Designing a minibinder for a lipocalin-like protein

The target is a lipocalin-like domain-containing protein from Sphingobacteriales.

Target sequence: MKKLKTTALLAICLILITGCSSNGVEGKWQYAGGVYNGKARKAATEFLMQRTYTSDTYEAYLLEGQLEPELYNSGSYEIKGDSILITSKFSSQPSQNDNVTVAYKFKTEGDKMITSGVLPNGMVVEEHWKKVD

Starting binder: MSRREKIRRRVVRHILEDMAENSEDYPDMKFPFNLSDEDFDKLVDLVMEVAEENKVDEGDDDLINLAVKKFA

Predicted structure:
Amino acid sequence: MKKLKTTALLAICLILITGCSSNGVEGKWQYAGGVYNGKARKAATEFLMQRTYTSDTYEAYLLEGQLEPELYNSGSYEIKGDSILITSKFSSQPSQNDNVTVAYKFKTEGDKMITSGVLPNGMVVEEHWKKVD
Amino acid sequence: MSRREKIRRRVVRHILEDMAENSEDYPDMKFPFNLSDEDFDKLVDLVMEVAEENKVDEGDDDLINLAVKKFA
Repeated sequence: MKKLKTTALLAICLILITGCSSNGVEGKWQYAGGVYNGKARKAATEFLMQRTYTSDTYEAYLLEGQLEPELYNSGSYEIKGDSILITSKFSSQPSQNDNVTVAYKFKTEGDKMITSGVLPNGMVVEEHWKKVD
Repeated sequence: MSRREKIRRRVVRHILEDMAENSEDYPDMKFPFNLSDEDFDKLVDLVMEVAEENKVDEGDDDLINLAVKKFA
């Protein structure tokens, strides 16, 4: 039997493996604005805020022109169902609770992600992200 | 000023500019209008100072309102 059936099965397995490699958030995302206590805020045009998720960590950077990216937040994350649990380990902004885990609902649709939740201080947030190529 | 403090200032300034452009969304906040660039920078500094003192996010509406009240 010299058919390529075994080769085709391996190709199918490789396709399935690559299809299972994403948890929906891994990669680089750019802040595209949000809604804070029901009030819309626009993303800046003079600088970009980008967040990169690895398998279990994230790093958030501000990008401005030719300047080196500036890390402003980083930590760990975990996906549980339709929730992303974010634990900040470093922040350049004042924070009541470094090492506090905040649960956000998240939804991805194509190259867009929306996260929503309530911060420790009670602010209701919805943030919009666009995937960066 | 450190790079991280510069980042904080850029973000705070943007938030305040966005609020000023959409002041109708903040009817209970007496946002100062017609500030010179210098006075706007002072407001940015005050927001950052109040946020540090209270350990609250610089984008928090109640924190910004507190700073605006102190500025006036």

Every structure, gain and loss described here is computed rather than measured.

Problem: How do the binder mutations R10K (helix 1), V56A (loop) and D61E (helix 3) affect the starting design?

Solution: The variant ranks higher and becomes the reference, the design on which new mutations are made and judged. K10 keeps arginine's salt bridge to target E64 and adds packing against it. E61 pairs with target K39 but gives up R41, while position 56 stays peripheral. No single mutation can be credited.

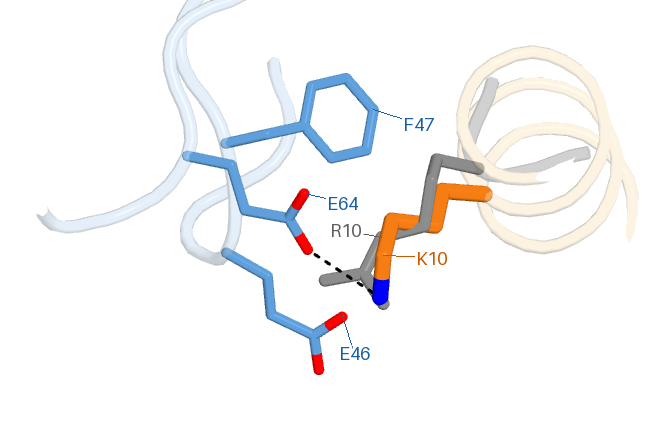
R10K, with the old side chain gray, the new one orange, and target E46, F47 and E64 blue. Only one of the repeated predictions is pictured each time, with dashes for its possible hydrogen bonds; the discussion ignores those that don't recur across predictions.

Problem: What follows from R4A (helix 1), N54Y (helix 2) and E58Y (loop)?

Solution: They are predicted to impair binding. Alanine loses R4's salt bridge to target E70 and its packing against F90 and S92. That loss probably outweighs Y58's new contact with target Q93. Y54 finds no lasting partner.

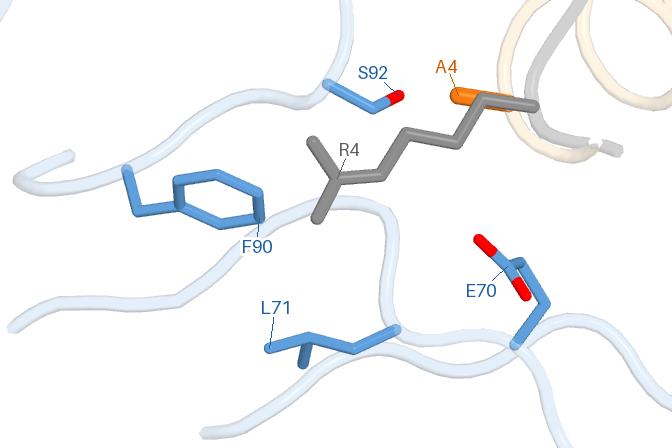
R4A beside target E70, F90 and S92.

Problem: How do R8N (helix 1), N22T (loop) and D62K (helix 3) fare?

Solution: This variant ranks lower. N8 trades arginine's contact with target P94 for hydrogen bonds to S92, T22 stays off the interface, and K62 only grazes target N121. These contacts do not explain the decline.

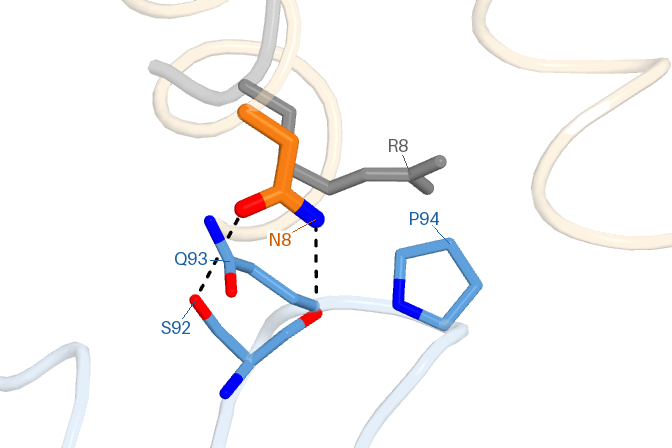
R8N with target S92, Q93 and P94.

Problem: What do R3E and H14F (helix 1) do alongside Y26H (loop)?

Solution: They are predicted to be severely damaging, and the binder cannot be placed reliably. In the reference, R3 pairs with target E70, H14 hydrogen-bonds to the target's K42 backbone, and Y26 rests on target K39. Glutamate may repel E70, and phenylalanine's ring cannot supply histidine's hydrogen bond.

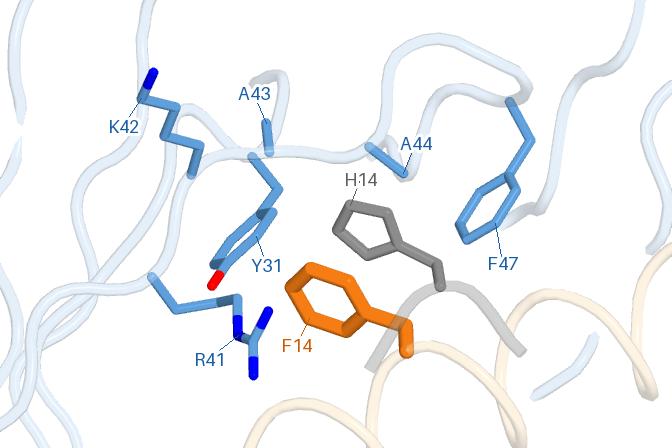
H14F near target K42, A44 and F47.

Problem: What happens when I7L (helix 1) joins R8N and E58Y?

Solution: The combination is expected to enhance affinity and becomes the reference. L7 retains contact with target L62 and E70 and also reaches E64. N8 hydrogen-bonds to target Q93 and the S92 backbone, while Y58 lies against Q93 and P94, which glutamate only brushed. R8N and E58Y each appear in a lower-ranking variant too, so the accompanying mutations matter.

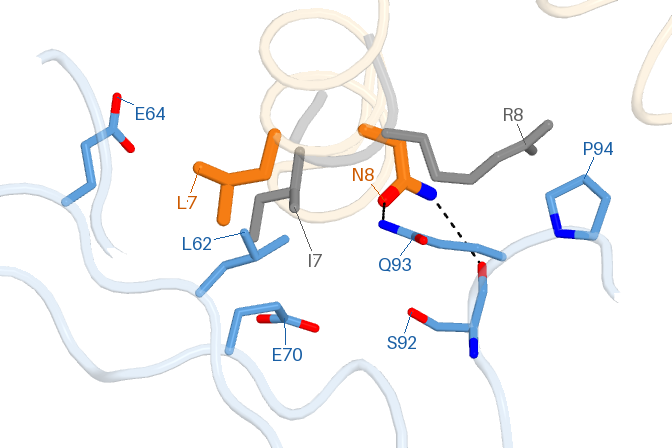
I7L and R8N with target L62, E64, E70, S92 and Q93.

Problem: What if A56V, Y58E and E61D restore the starting residues?

Solution: The variant ranks far lower. Tyrosine's packing against target Q93 and P94 disappears, as does binder N8's bond to the target's S92 backbone. D61 switches its salt bridge from target K39 to R41, and V56 remains marginal. A looser hold on the target's S92–P94 loop is a plausible cause.

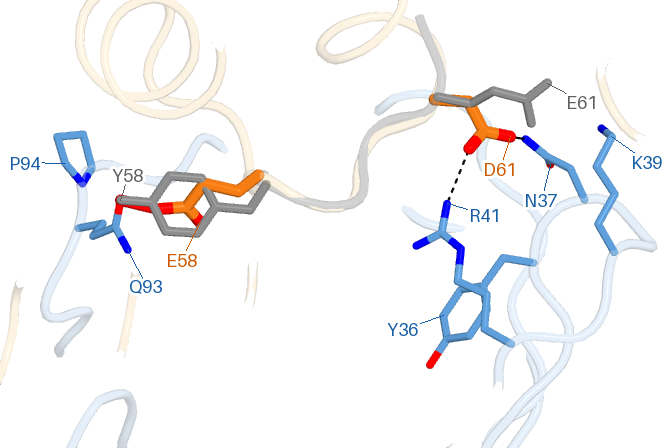
E61D and Y58E with target K39, R41, Q93 and P94.

Problem: How do N8R, A56V and Y58F compare with the reference?

Solution: Reduced affinity is expected. R8 still bonds to the target's S92 backbone but loses asparagine's hydrogen bond to Q93. F58 keeps contact with target Q93 but not P94, and V56 hardly engages. An aromatic ring at position 58 may not suffice to hold this loop.

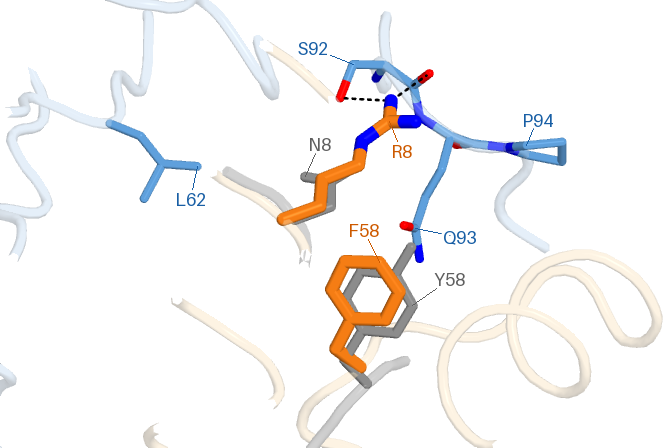
N8R and Y58F near target S92, Q93 and P94.

Problem: What is the effect of R4K, D25Q (loop) and Y58S?

Solution: Binding is predicted to be greatly impaired. K4 remains positive yet loses the salt bridge to target E70, and the small S58 no longer reaches target Q93 or P94. Binder N8 and D18 also lose bonds to the target backbone. Q25's new bond to the backbone of target A40 apparently cannot compensate.

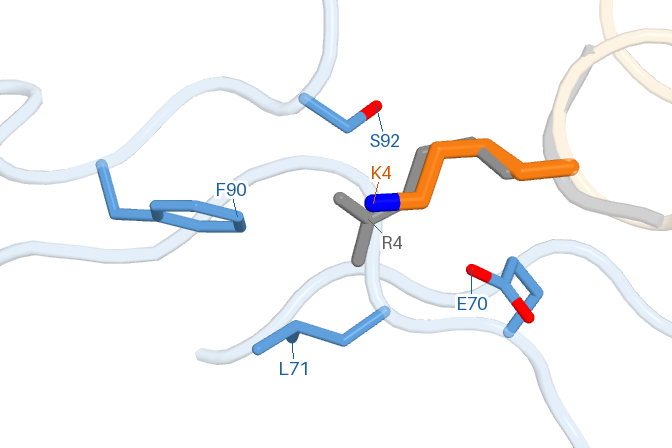
R4K alongside target E70, F90 and S92.

Problem: Where does a variant with N8T, H14M and A51W (helix 2) rank?

Solution: It ranks much lower, with no dependable bound structure. The mutations replace N8, which bonds to target S92 and Q93, and H14, whose ring sits against target A44 and F47. Tryptophan might also crowd target P94, which A51 just touches, but the cause is uncertain.

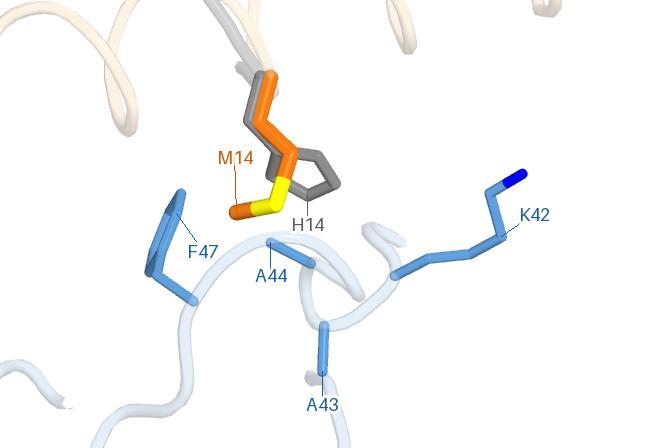
H14M, overlaid on the reference pose, with target K42, A44 and F47.

Problem: What comes of L7H, Y58N and E61H?

Solution: The set is predicted to be highly damaging and leaves the binding position unresolved. Likely costs include a polar ring facing hydrophobic target L62, no aromatic surface for target P94, and the loss of an acidic partner for target K39.

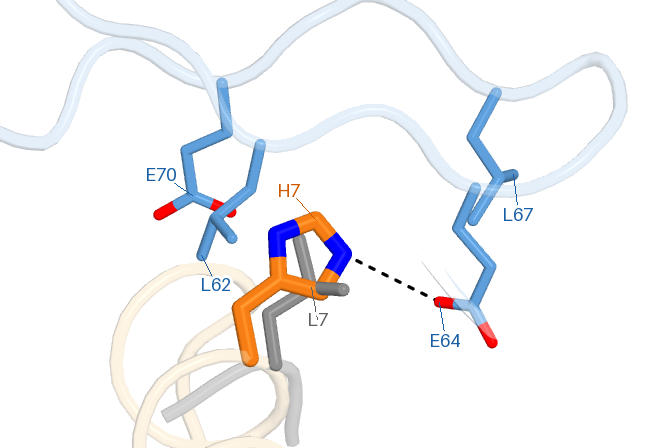
L7H among target L62, E64, L67 and E70.

Problem: How does the reference respond to N8H, N22T and V50L (helix 2)?

Solution: These mutations are predicted to improve binding, and all pass into the new reference. H8 both hydrogen-bonds to and leans against target S92, replacing asparagine's bonds to that residue's backbone and Q93. T22 skims target A40, and L50 makes no persistent contact. Elsewhere, binder D18 gains a salt bridge to target K42, so part of the benefit may be indirect.

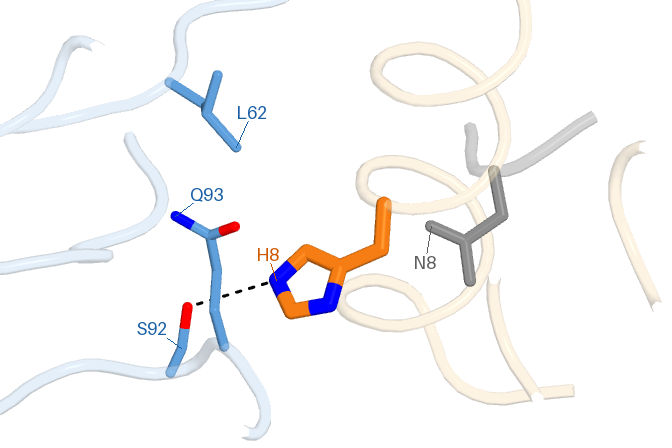
N8H beside target L62, S92 and Q93.

Problem: Do H8R, K10R and E61D raise or lower the ranking?

Solution: They lower it. R8 shifts its packing from target S92 to Q93, R10 keeps the salt bridge to target E64 without packing against it, and binder D18 loses its bridge to target K42. D61 adds a bridge to target R41, showing that a new charge pair does not guarantee a gain.

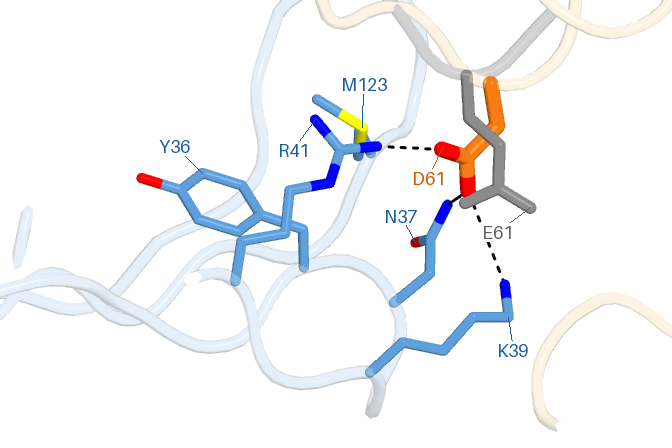
E61D with target N37, K39 and R41.

Problem: What about K10R with the loop mutations T22K and D57P?

Solution: They are expected to reduce affinity. Proline gives up D57's hydrogen bond to target S95 and most of its contact with Q93. Packing between position 10 and target E64 is again lost, along with D18's salt bridge to target K42. These losses seem to outweigh K22's bond to the target's A40 backbone.

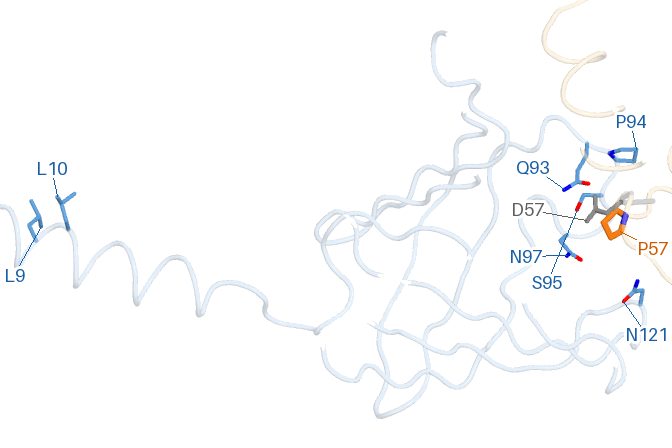
D57P near target Q93, P94, S95 and N121.

Problem: What results from R3E, D57E and D60F (loop)?

Solution: The variant ranks far lower, and the binder shifts. E3 lacks arginine's hydrogen bond to the target's E68 backbone, the longer E57 misses target S95, and F60 exchanges a bond to target N121 for contact with Q93. Binder L7 slides off target L62 and E70, suggesting that the lost bonds help align the interface.

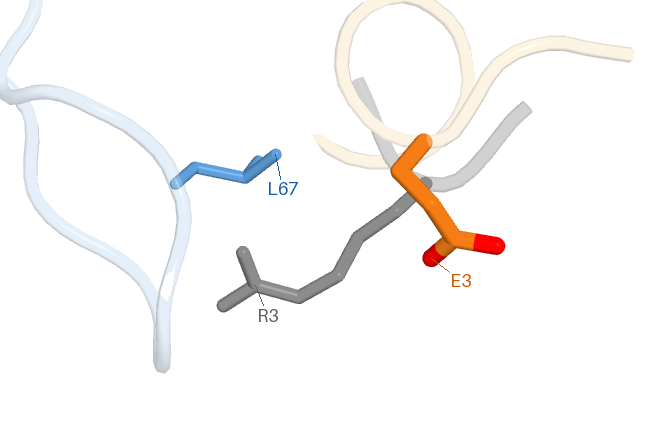
R3E and target L67, with the reference binder overlaid on the new pose.

Problem: How do D18G (helix 1), D60I and L63R (helix 3) perform?

Solution: They are expected to reduce affinity sharply, and the binder sits differently. Glycine abandons D18's contacts with target R41 and K42 and may destabilize the helix. Isoleucine cannot reproduce D60's hydrogen bond to target N121. R63 does bond to the target's P94 backbone, without rescuing the variant.

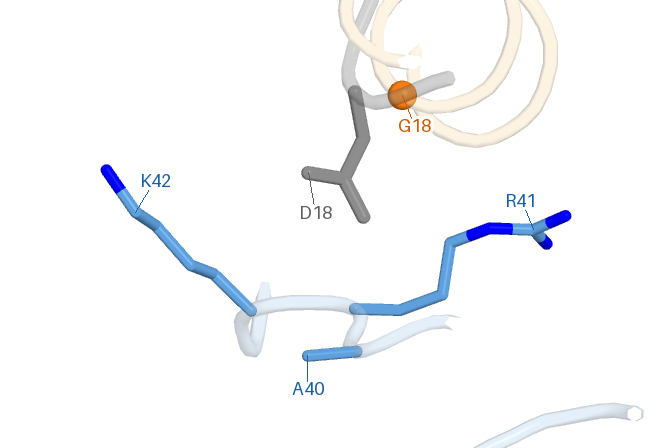
D18G facing target A40, R41 and K42.

Problem: What changes with D18K, D25E and K55H (loop)?

Solution: A major impairment of binding is predicted. E25 and H55 preserve contact with target K39 and Q96, respectively. K18 still touches target R41 but loses aspartate's bonds to K42, and binder E21 loses its salt bridge there too. Charge reversal beside this basic patch is the likeliest explanation.

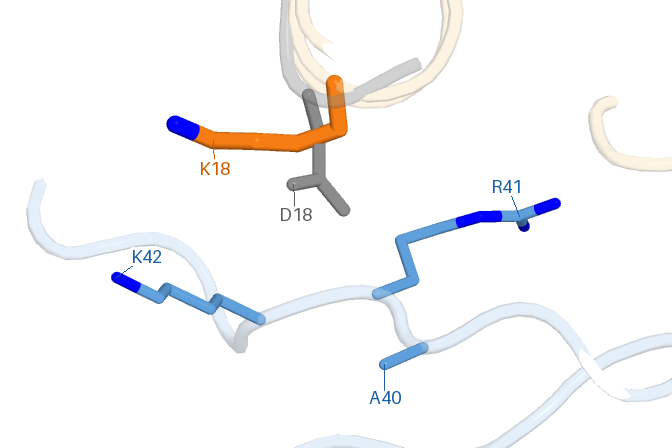
D18K beside target A40, R41 and K42.

Problem: Where do R3W, K55G and D57H leave the design?

Solution: It ranks much lower and adopts an altered pose. W3 lies against target L67 and E68 without arginine's hydrogen bond, G55 lets go of target Q96, and H57 keeps target Q93 but not S95. Binder R4 and H8 also leave target S92, suggesting broad disruption along that loop.

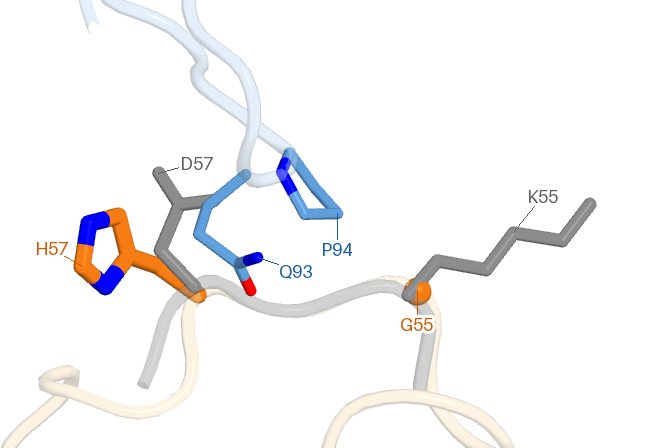
D57H and K55G near target Q93 and P94, with the reference binder overlaid on the new pose.

The best design carries I7L, R8H, R10K, N22T, V50L, V56A, E58Y and D61E. It ranks far higher than the start and has a confidently predicted interface.

Final binder: MSRREKLHRKVVRHILEDMAETSEDYPDMKFPFNLSDEDFDKLVDLVMELAEENKADYGDEDLINLAVKKFA

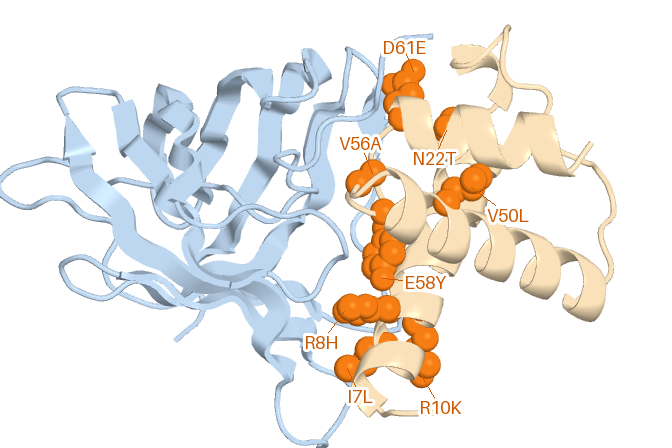
The final complex, with the target pale blue, the binder pale orange and mutated side chains as orange spheres.

The predictions favor a helix 1 that covers target F47 and L62 with hydrophobic L7 and V11, surrounded by matched charges: R4 and K10 for target E70 and E64, and D18 and E21 for target K42. Binder R3 bonds to the target's E68 backbone, while H8 and H14 combine ring packing with hydrogen bonding near target S92 and K42. Further along the binder, they favor tyrosine at 58 against target Q93 and P94, short hydrogen-bonding aspartates at 57 and 60 for target S95 and N121, and glutamate at 61 for target N37 and K39.

They disfavor reversing the charge at binder position 3 or 18, shrinking 4 or 58, and putting nonpolar residues at 14 or 60. Because the mutations always come in groups, each single-position preference remains an inference.